# Reading the interface between a minibinder and a sigma-24 subunit

The starting design is a helical minibinder of 79 residues, modelled against an ECF subfamily RNA polymerase sigma-24 subunit from Paenibacillus. All structures and binding outcomes here come from computation, and none has been measured.

Target sequence: MVQKMMIDRAQRGDKNSFAFVIQQIQDESYRIANSCLLDEAASMDAICDAVEEAVINIQNLDNPEKFNIWFNRIVVNKCKSYLLNSKLSVYIDDEEVKGLVKRQTTEENLELQAFMKQQSPVTRLLIQLKYVEGYTVEEITEMTEMPLNTIKAKIYNTIKLFKQSRRGSM

Starting design: PREYGERTYRERKDEVPPENRELAERAYQRLLPLYDRFEAAGDEDRIAVIKTIVEVGIRLYQTFEAYGFNDQYAKVLRA

Here is the predicted structure of the unmutated complex.
Amino acid sequence: MVQKMMIDRAQRGDKNSFAFVIQQIQDESYRIANSCLLDEAASMDAICDAVEEAVINIQNLDNPEKFNIWFNRIVVNKCKSYLLNSKLSVYIDDEEVKGLVKRQTTEENLELQAFMKQQSPVTRLLIQLKYVEGYTVEEITEMTEMPLNTIKAKIYNTIKLFKQSRRGSM
Amino acid sequence: PREYGERTYRERKDEVPPENRELAERAYQRLLPLYDRFEAAGDEDRIAVIKTIVEVGIRLYQTFEAYGFNDQYAKVLRA
């Protein structure tokens, strides 16, 4: 409800409303980009590029209720472009907020991290979207522009491989 | 953007592990003048300020305890 109102306002050019809806999704979109790229600088660049494209094209969003899918589709497309070009876009990093963030993790999370690092960027993206962000396969097909059955097969095969990896590592 | 950012930090700062508290506070203090620049900027300049707000905001998010691999993620894959 509130998001729909803010999106309607953003579509009419209200930059306050646009900033509001971006702030609400920014952390999710960063997780999506970083799952794919495993590169914090590239992921931040992809988000900033997506914000710039979104402000230009938000008036083309037909259904405000699909803002999250629509914006994350832009993010996914920026990630794909990065992977194809292997070039980093230059962005202004805030040097006052640089530093190593301490991360809490368990032994189970270490195994999962190691497994996922070995998977392709597309595989990491699909698992992130399905199981961390909670999107349906139908929403994932819209976001990634991949065929539905391809998405289902990659997810199934990844879960199968992970279970096999755990038995092998025991 | 200020109202959302201030509310979010106020409500979630207890999620910041002790080792990240100084970094989280620096990120938050960096956001405050960006909100002022956003309000003062013309439309074209606001886009650049929005991108910087997002960048610093994501760094603030990274200081929260929930950042990183999700335990929910690991549990779902095990199932």
């Amino acid at each position: 409800m509130v998001q729909k109102m803010m999106i309607d306002r953003a579509q009419r050019g209200d930059k306050n409303s646009f900033a509001f809806v971006i702030q609400q999704i920014q952390d999710e979109s960063y997780r999506i980009a970083n799952s794919c790229l495993l590169d914090e600088a590239a992921s931040m660049d992809a988000i900033c590029d997506a914000v710039e494209e979104a402000v230009i094209n938000i008036q083309n969003l037909d259904n405000p209720e699909k803002f999250n899918i629509w914006f994350n589709r832009i993010v996914v497309n920026k990630c794909k472009s990065y992977l194809l070009n292997s070039k980093l876009s230059v962005y202004i990093d805030d040097e006052e907020v640089k530093g190593l963030v301490k991360r809490q993790t368990t032994e189970e999370n270490l195994e999962l991290q190691a497994f996922m690092k070995q998977q392709s960027p597309v595989t990491r993206l699909l698992i992130q979207l399905k199981y961390v962000e909670g999107y349906t396969v139908e929403e994932i097909t819209e976001m990634t522009e991949m065929p539905l059955n391809t998405i289902k097969a990659k997810i199934y095969n990844t879960i199968k491989l992970f279970k096999q990896s755990r038995r092998g590592s025991m | 953007p200020r109202e959302y950012g201030e509310r979010t930090y106020r409500e979630r700062k207890d999620e910041v592990p002790p080792e990240n508290r100084e970094l989280a506070e620096r990120a938050y203090q960096r956001l405050l003048p960006l909100y002022d620049r956003f309000e003062a900027a013309g439309d074209e300049d606001r886009i650049a300020v929005i991108k910087t707000i997002v960048e610093v905001g994501i760094r603030l998010y990274q200081t929260f305890e929930a950042y990183g691999f999700n335990d929910q993620y690991a549990k779902v894959l095990r199932a």

The binder's third helix runs across target Y30, M44, C48 and E52, while its fourth helix meets a hydrophobic patch around target L112, Y131 and F162. Binder P1, Y4 and F38 rest against the target stretch from K15 to Q24, and the second helix also follows the target loop from E96 to K102. Each variant is made from the running best, initially this design, and compared with it.

## 1. Y67->E

Binder Y67, in helix 3, rests against target Y30. What does Y67->E do to predicted affinity?

Result: Lowers it sharply. No reliable pose emerges, perhaps because a charged glutamate is a poor substitute for a ring beside the target's tyrosine.

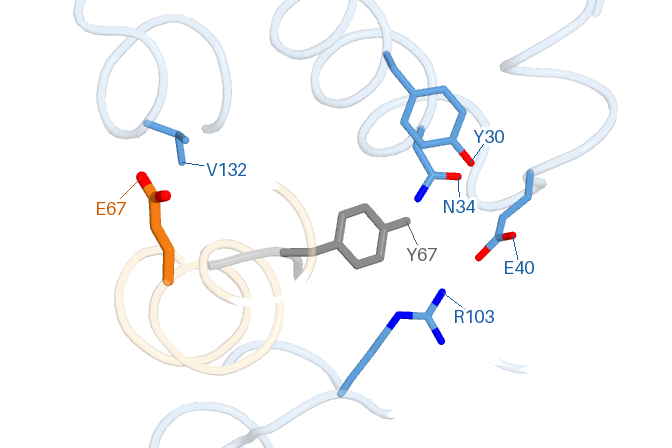
Y67->E laid onto the earlier pose near target Y30, N34 and E40, with the old side chain gray, the new one orange and target residues blue. In every panel, a dashed line is a polar contact in that particular model; the text goes by what most predictions agree on, which may be fewer bonds.

## 2. Q62->P

Binder Q62, in helix 3, hydrogen-bonds to target Y30. How does Q62->P look for binding?

Result: Very poor; predicted binding deteriorates greatly. The binder cannot be placed with confidence. Proline lacks a backbone amide hydrogen and probably distorts this central helix.

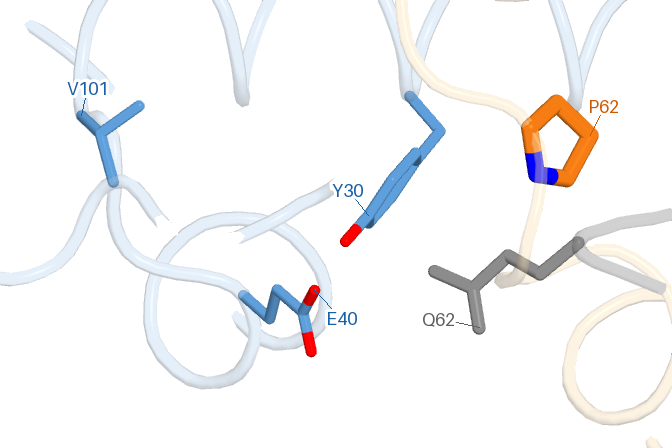
Q62->P beside target Y30, E40 and V101.

## 3. I58->Y

Binder I58, in helix 3, nestles against target Y30 and M44. Would I58->Y help or hurt the modelled interaction?

Result: Hurt, badly. The pose becomes uncertain, suggesting that a large, polar-tipped ring fits poorly in the space isoleucine fills.

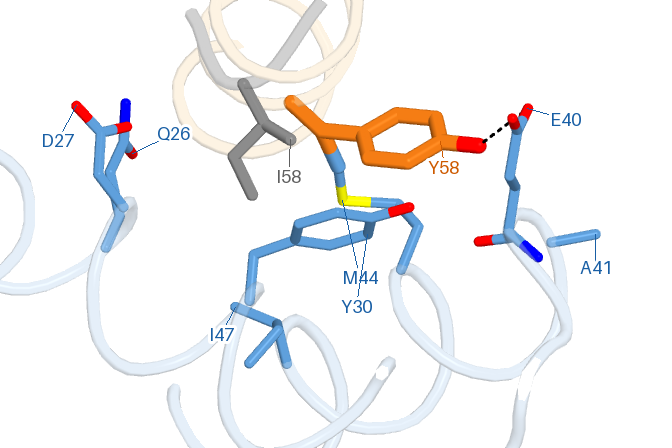
I58->Y among target Q26, Y30, E40 and M44.

## 4. N20->Y

Binder N20, in helix 2, touches target V101 and hydrogen-bonds to the backbone of target K102. What does N20->Y do to computed affinity?

Result: Lowers it. The tyrosine only grazes K102, and binder Y67 loses contact with target Y30. A small amide seems better suited to holding the loop's backbone.

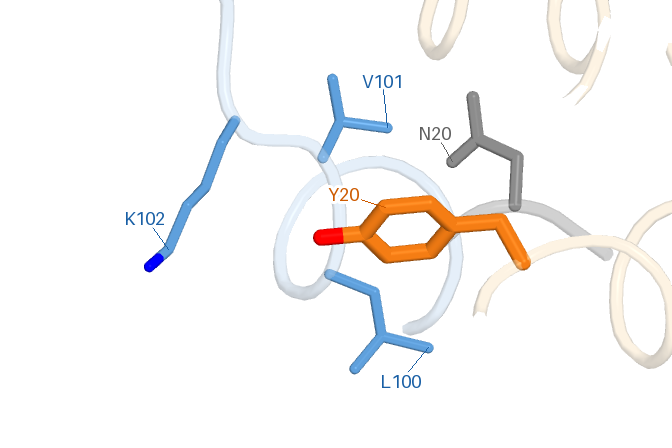
N20->Y beside target L100, V101 and K102.

## 5. G57->Y

Binder G57, in helix 3, lies just within reach of target Q26 and D27. How does G57->Y look for binding?

Result: Very poor, with predicted binding much weaker. No dependable pose is found. The helices probably approach too closely here to admit a ring.

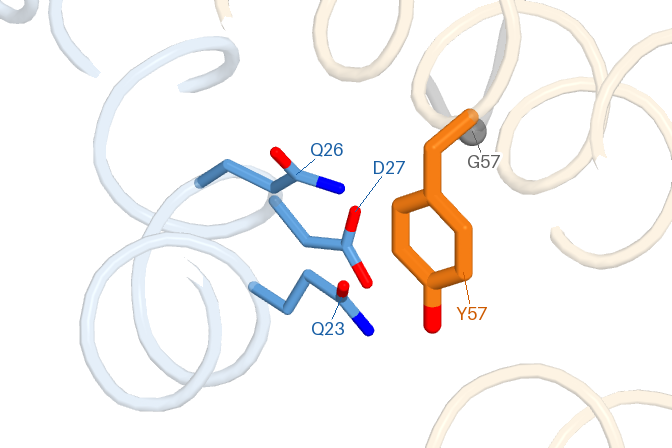
G57->Y facing target Q23, Q26 and D27.

## 6. E55->R

Binder E55, in helix 3, leans on target M44. Would E55->R help or hurt the predicted interaction?

Result: Help, and the change is carried forward. Arginine keeps the M44 contact, reaches target C48 and forms a salt bridge with target D45. Replacing a negative charge with a positive one near that aspartate likely explains the gain, even though binder R59 loses its salt bridge to target E40.

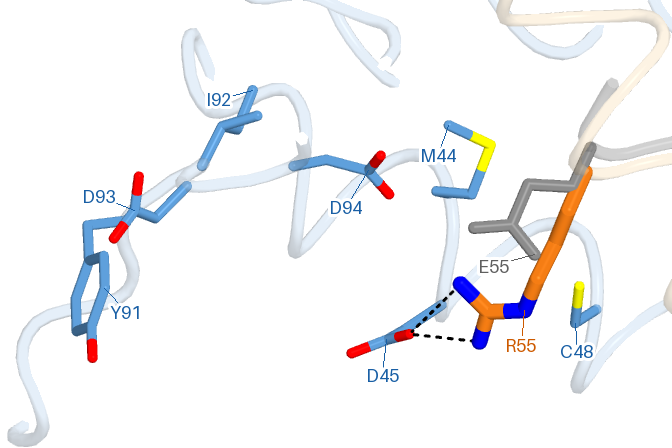
E55->R near target M44, D45, C48 and Y91.

## 7. F38->D

Binder F38, in helix 2, covers target K15, N16 and A19. What does F38->D do to expected affinity?

Result: Lowers it greatly. Aspartate makes no lasting contact, the pose shifts, and binder P1 lets go of target A19 and Q23. The ring appears to anchor this end of the interface in a way a short, charged group cannot.

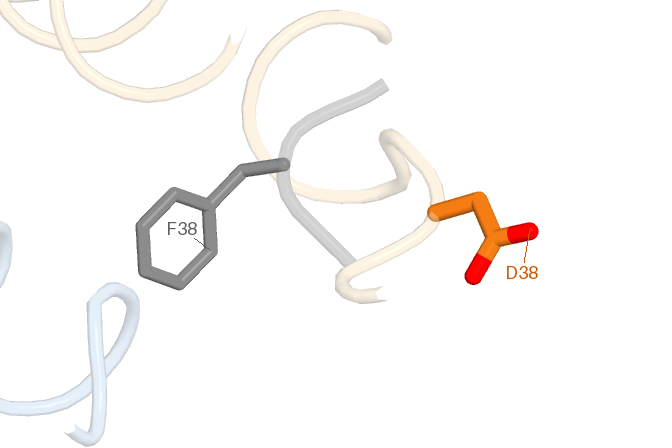
F38->D with the old binder laid onto the new pose and no target residue near enough to draw.

## 8. P17->L

Binder P17, in a loop, touches target R103. How does P17->L look for binding?

Result: Unremarkable, with predicted binding about the same, so proline stays. Leucine touches target R103 and Q104, while binder E19 and N20 move from target V101 to K102. These look like even trades along an adaptable loop.

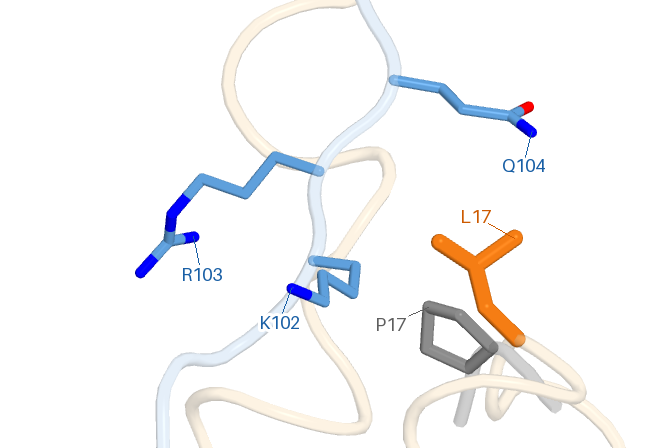
P17->L beside target K102, R103 and Q104.

## 9. P18->Y

Binder P18 begins helix 2 and has no consistent target partner. Would P18->Y help or hurt the modelled interaction?

Result: Neither, really, and it is not kept. Tyrosine finds no partner either, and binder P17 slips off target R103, a contact that apparently matters little.

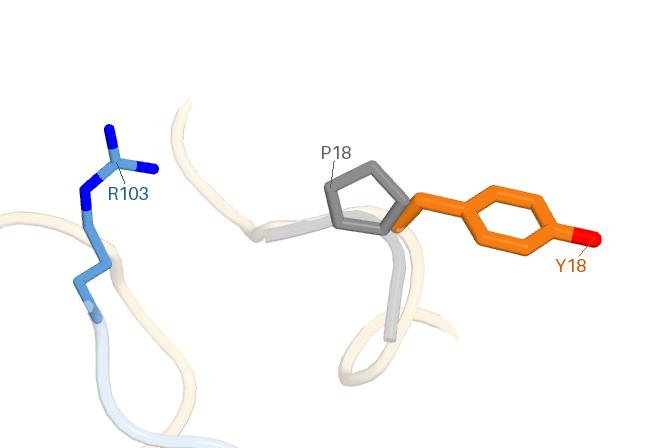
P18->Y with target R103.

## 10. I47->L

Binder I47, in helix 3, contacts target K15 and V55. What does I47->L do to predicted affinity?

Result: Leaves it essentially unchanged, so isoleucine stays. Leucine lies against target E52 instead, and binder R59 regains its salt bridge to target E40. The site seems to accept either of these similarly sized hydrophobic groups.

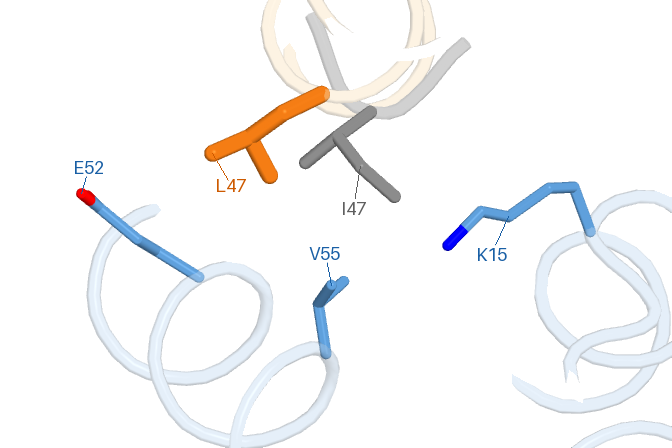
I47->L among target K15, E52 and V55.

## 11. Q62->P

In the running best, which now carries R55, binder Q62 hydrogen-bonds to target Y30 and E40. How does Q62->P look in this setting?

Result: Very poor; computed binding falls steeply. Again there is no trustworthy pose, consistent with a disrupted helix that R55 cannot offset.

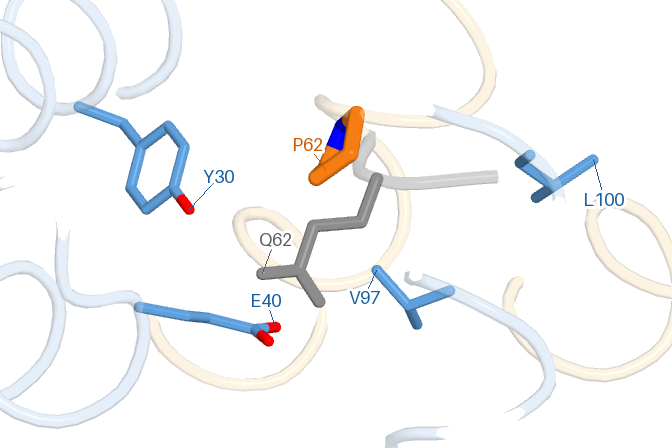
Q62->P near target Y30, E40, V97 and L100.

## 12. F69->Y

Binder F69, in the loop before helix 4, only brushes target K102, T105, N109 and Q113. Would F69->Y help or hurt the predicted interaction?

Result: Neither, really, and the running best stands. Tyrosine settles against Q113 and binder R59 pairs with target E40, but an added hydroxyl at this loosely held spot seems to count for little.

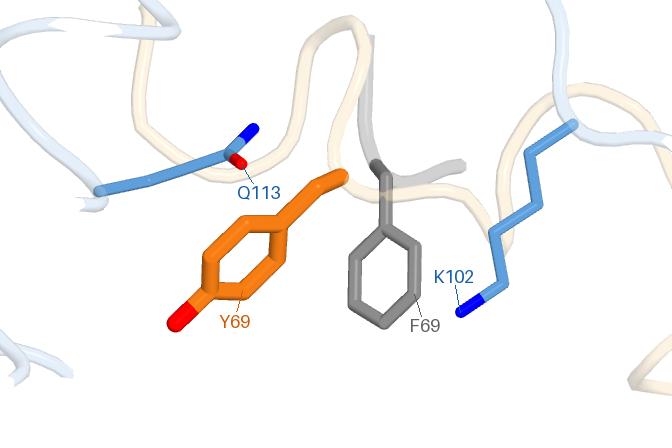
F69->Y beside target K102 and Q113.

## 13. I58->Y

Binder I58 still sits against target Y30 and M44. With binder R55 present, what does I58->Y do to modelled affinity?

Result: Lowers it sharply. This time there is a pose, with tyrosine touching target Y30, E40 and M44, but binder Q62 loses its hydrogen bond to Y30 and helix 4's contacts rearrange. The ring probably crowds the site, so touching more need not mean fitting better.

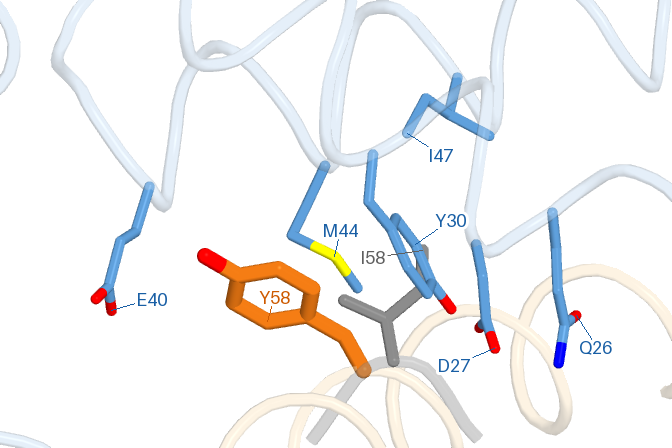
I58->Y among target D27, Y30, E40 and M44.

## 14. L23->K

Binder L23, in helix 2, lies along target G99 and L100. How does L23->K look for binding?

Result: Unremarkable; expected binding hardly moves, and leucine stays. Lysine keeps the L100 contact and hydrogen-bonds to the backbone of target K98. Its long carbon chain may stand in for leucine's.

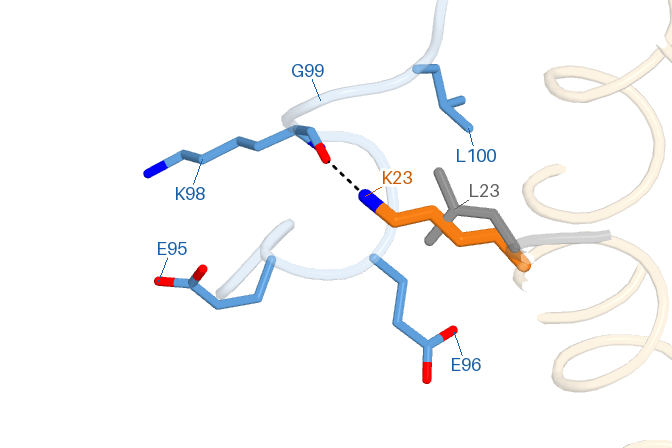
L23->K along target E96, K98, G99 and L100.

## 15. K51->I + V54->L + A79->D

In helix 3, binder K51 touches target C48 and forms a salt bridge with E52, while binder V54 skims target I22, Q26, I47 and V51. The binder's terminal A79 contacts target Y131 and I159, and its backbone hydrogen-bonds to target K163. Would K51->I + V54->L + A79->D help or hurt the computed interaction?

Result: Hurt, severely. The pose shifts. Binder I51 touches C48 and E52 without a salt bridge, L54 meets target I47, and D79 retains only the backbone bond. Lost charge pairing, added bulk or an acid beside a hydrophobic patch could each be responsible.

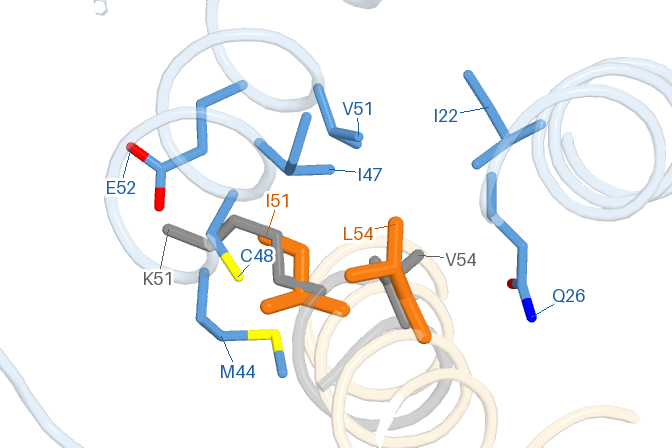
V54->L and K51->I near target I22, I47, C48 and E52.

## 16. P1->S + V54->K + N70->H

Binder P1 touches target A19 and makes a backbone hydrogen bond to target Q23. Binder V54 skims its mostly nonpolar site, and binder N70, in helix 4, bonds through its backbone to target N109. What does P1->S + V54->K + N70->H do to predicted affinity?

Result: Lowers it greatly. No convincing pose remains to interpret. Burying lysine's charge at position 54 is a plausible cause, but no change is tested alone.

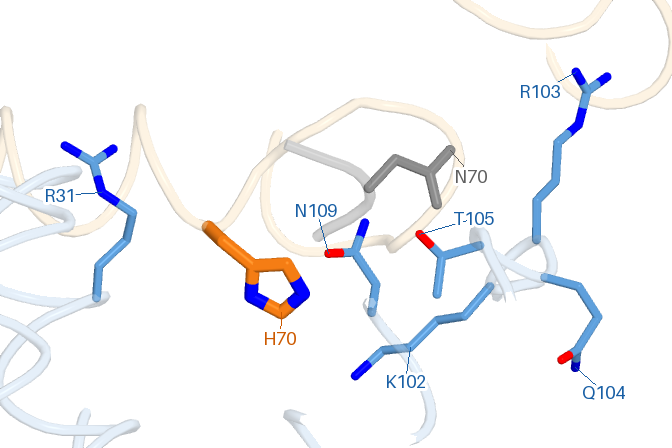
N70->H laid onto the earlier pose near target R31, T105 and N109.

## 17. R46->K

Binder R46, in helix 3, rests against target K15. How does R46->K look for binding?

Result: Promising: predicted binding improves, and the change is carried forward. Lysine still touches K15. Farther away, binder E19 and N20 move to target K102, and binder L23 meets target V97. A similar move to K102 brings no gain with P17->L, so the contacts do not clearly explain this result.

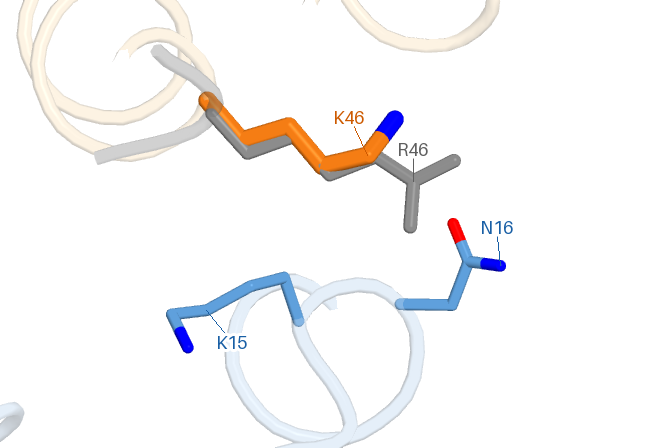
R46->K beside target K15 and N16.

## 18. Q62->L + F69->N + V76->M

Binder Q62 hydrogen-bonds to target Y30, binder F69 touches target Q113, and binder V76, in helix 4, meets target Y131. Would Q62->L + F69->N + V76->M help or hurt the modelled interaction?

Result: Help, and all three are kept. Binder L62 lies against Y30, N69 has no regular partner, and M76 reaches target L112, I127, Y131, I159 and F162. Binder R59 also regains its salt bridge to target E40. Flexible methionine plausibly fills the hydrophobic patch better than valine, although the gain can only be assigned to the changes together.

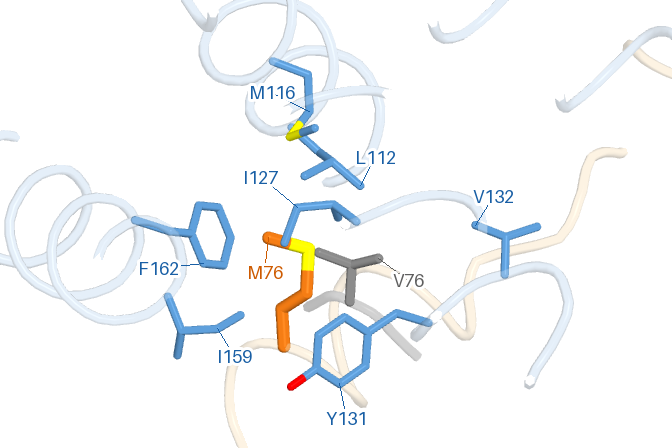
V76->M among target L112, I127, Y131, I159 and F162.

## The overall best

The best design carries R46->K + E55->R + Q62->L + F69->N + V76->M and is predicted to bind far better than the start, in a confidently modelled pose.

Its sequence: PREYGERTYRERKDEVPPENRELAERAYQRLLPLYDRFEAAGDEDKIAVIKTIVRVGIRLYLTFEAYGNNDQYAKMLRA

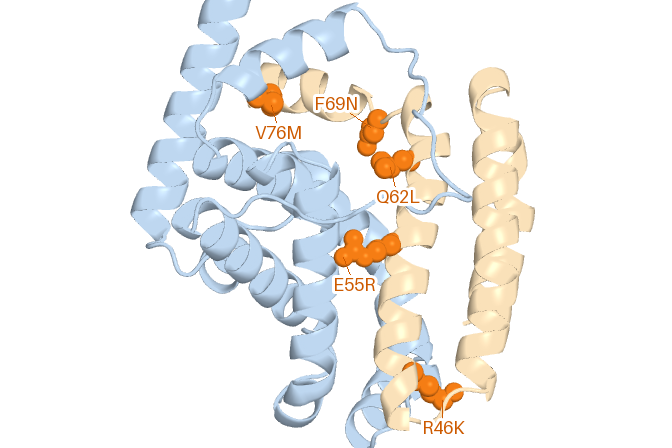
The whole final complex, with the target pale blue, the binder pale orange and side chains that differ from the start as orange spheres.

## What does this target want from a binder?

The predictions favor an unbroken helix 3 with positive side chains facing the target's acids: binder K51, R55 and R59 pair with target E52, D45 and E40, respectively. Of these, only position 55 is tested alone. Around target Y30, they favor compact hydrophobic isoleucine at binder position 58 and tyrosine over glutamate at 67, and they accept leucine in place of glutamine at 62.

Elsewhere, they favor an aromatic ring at binder position 38 against target K15 and A19, lysine over arginine at 46, and a small hydrogen-bonding residue at 20 for the target loop's backbone. A long hydrophobic side chain at binder position 76 appears to suit the patch around target Y131 and F162, though that evidence comes from a combined variant. Binder positions 17, 18, 23, 47 and 69 tolerate the substitutions tried.

The predictions argue against proline at binder position 62, bulky tyrosine at 20, 57 or 58, and acids replacing the rings at 38 or 67. More tentatively, they discourage removing the charge at 51, enlarging or charging 54, and placing an acid at 79.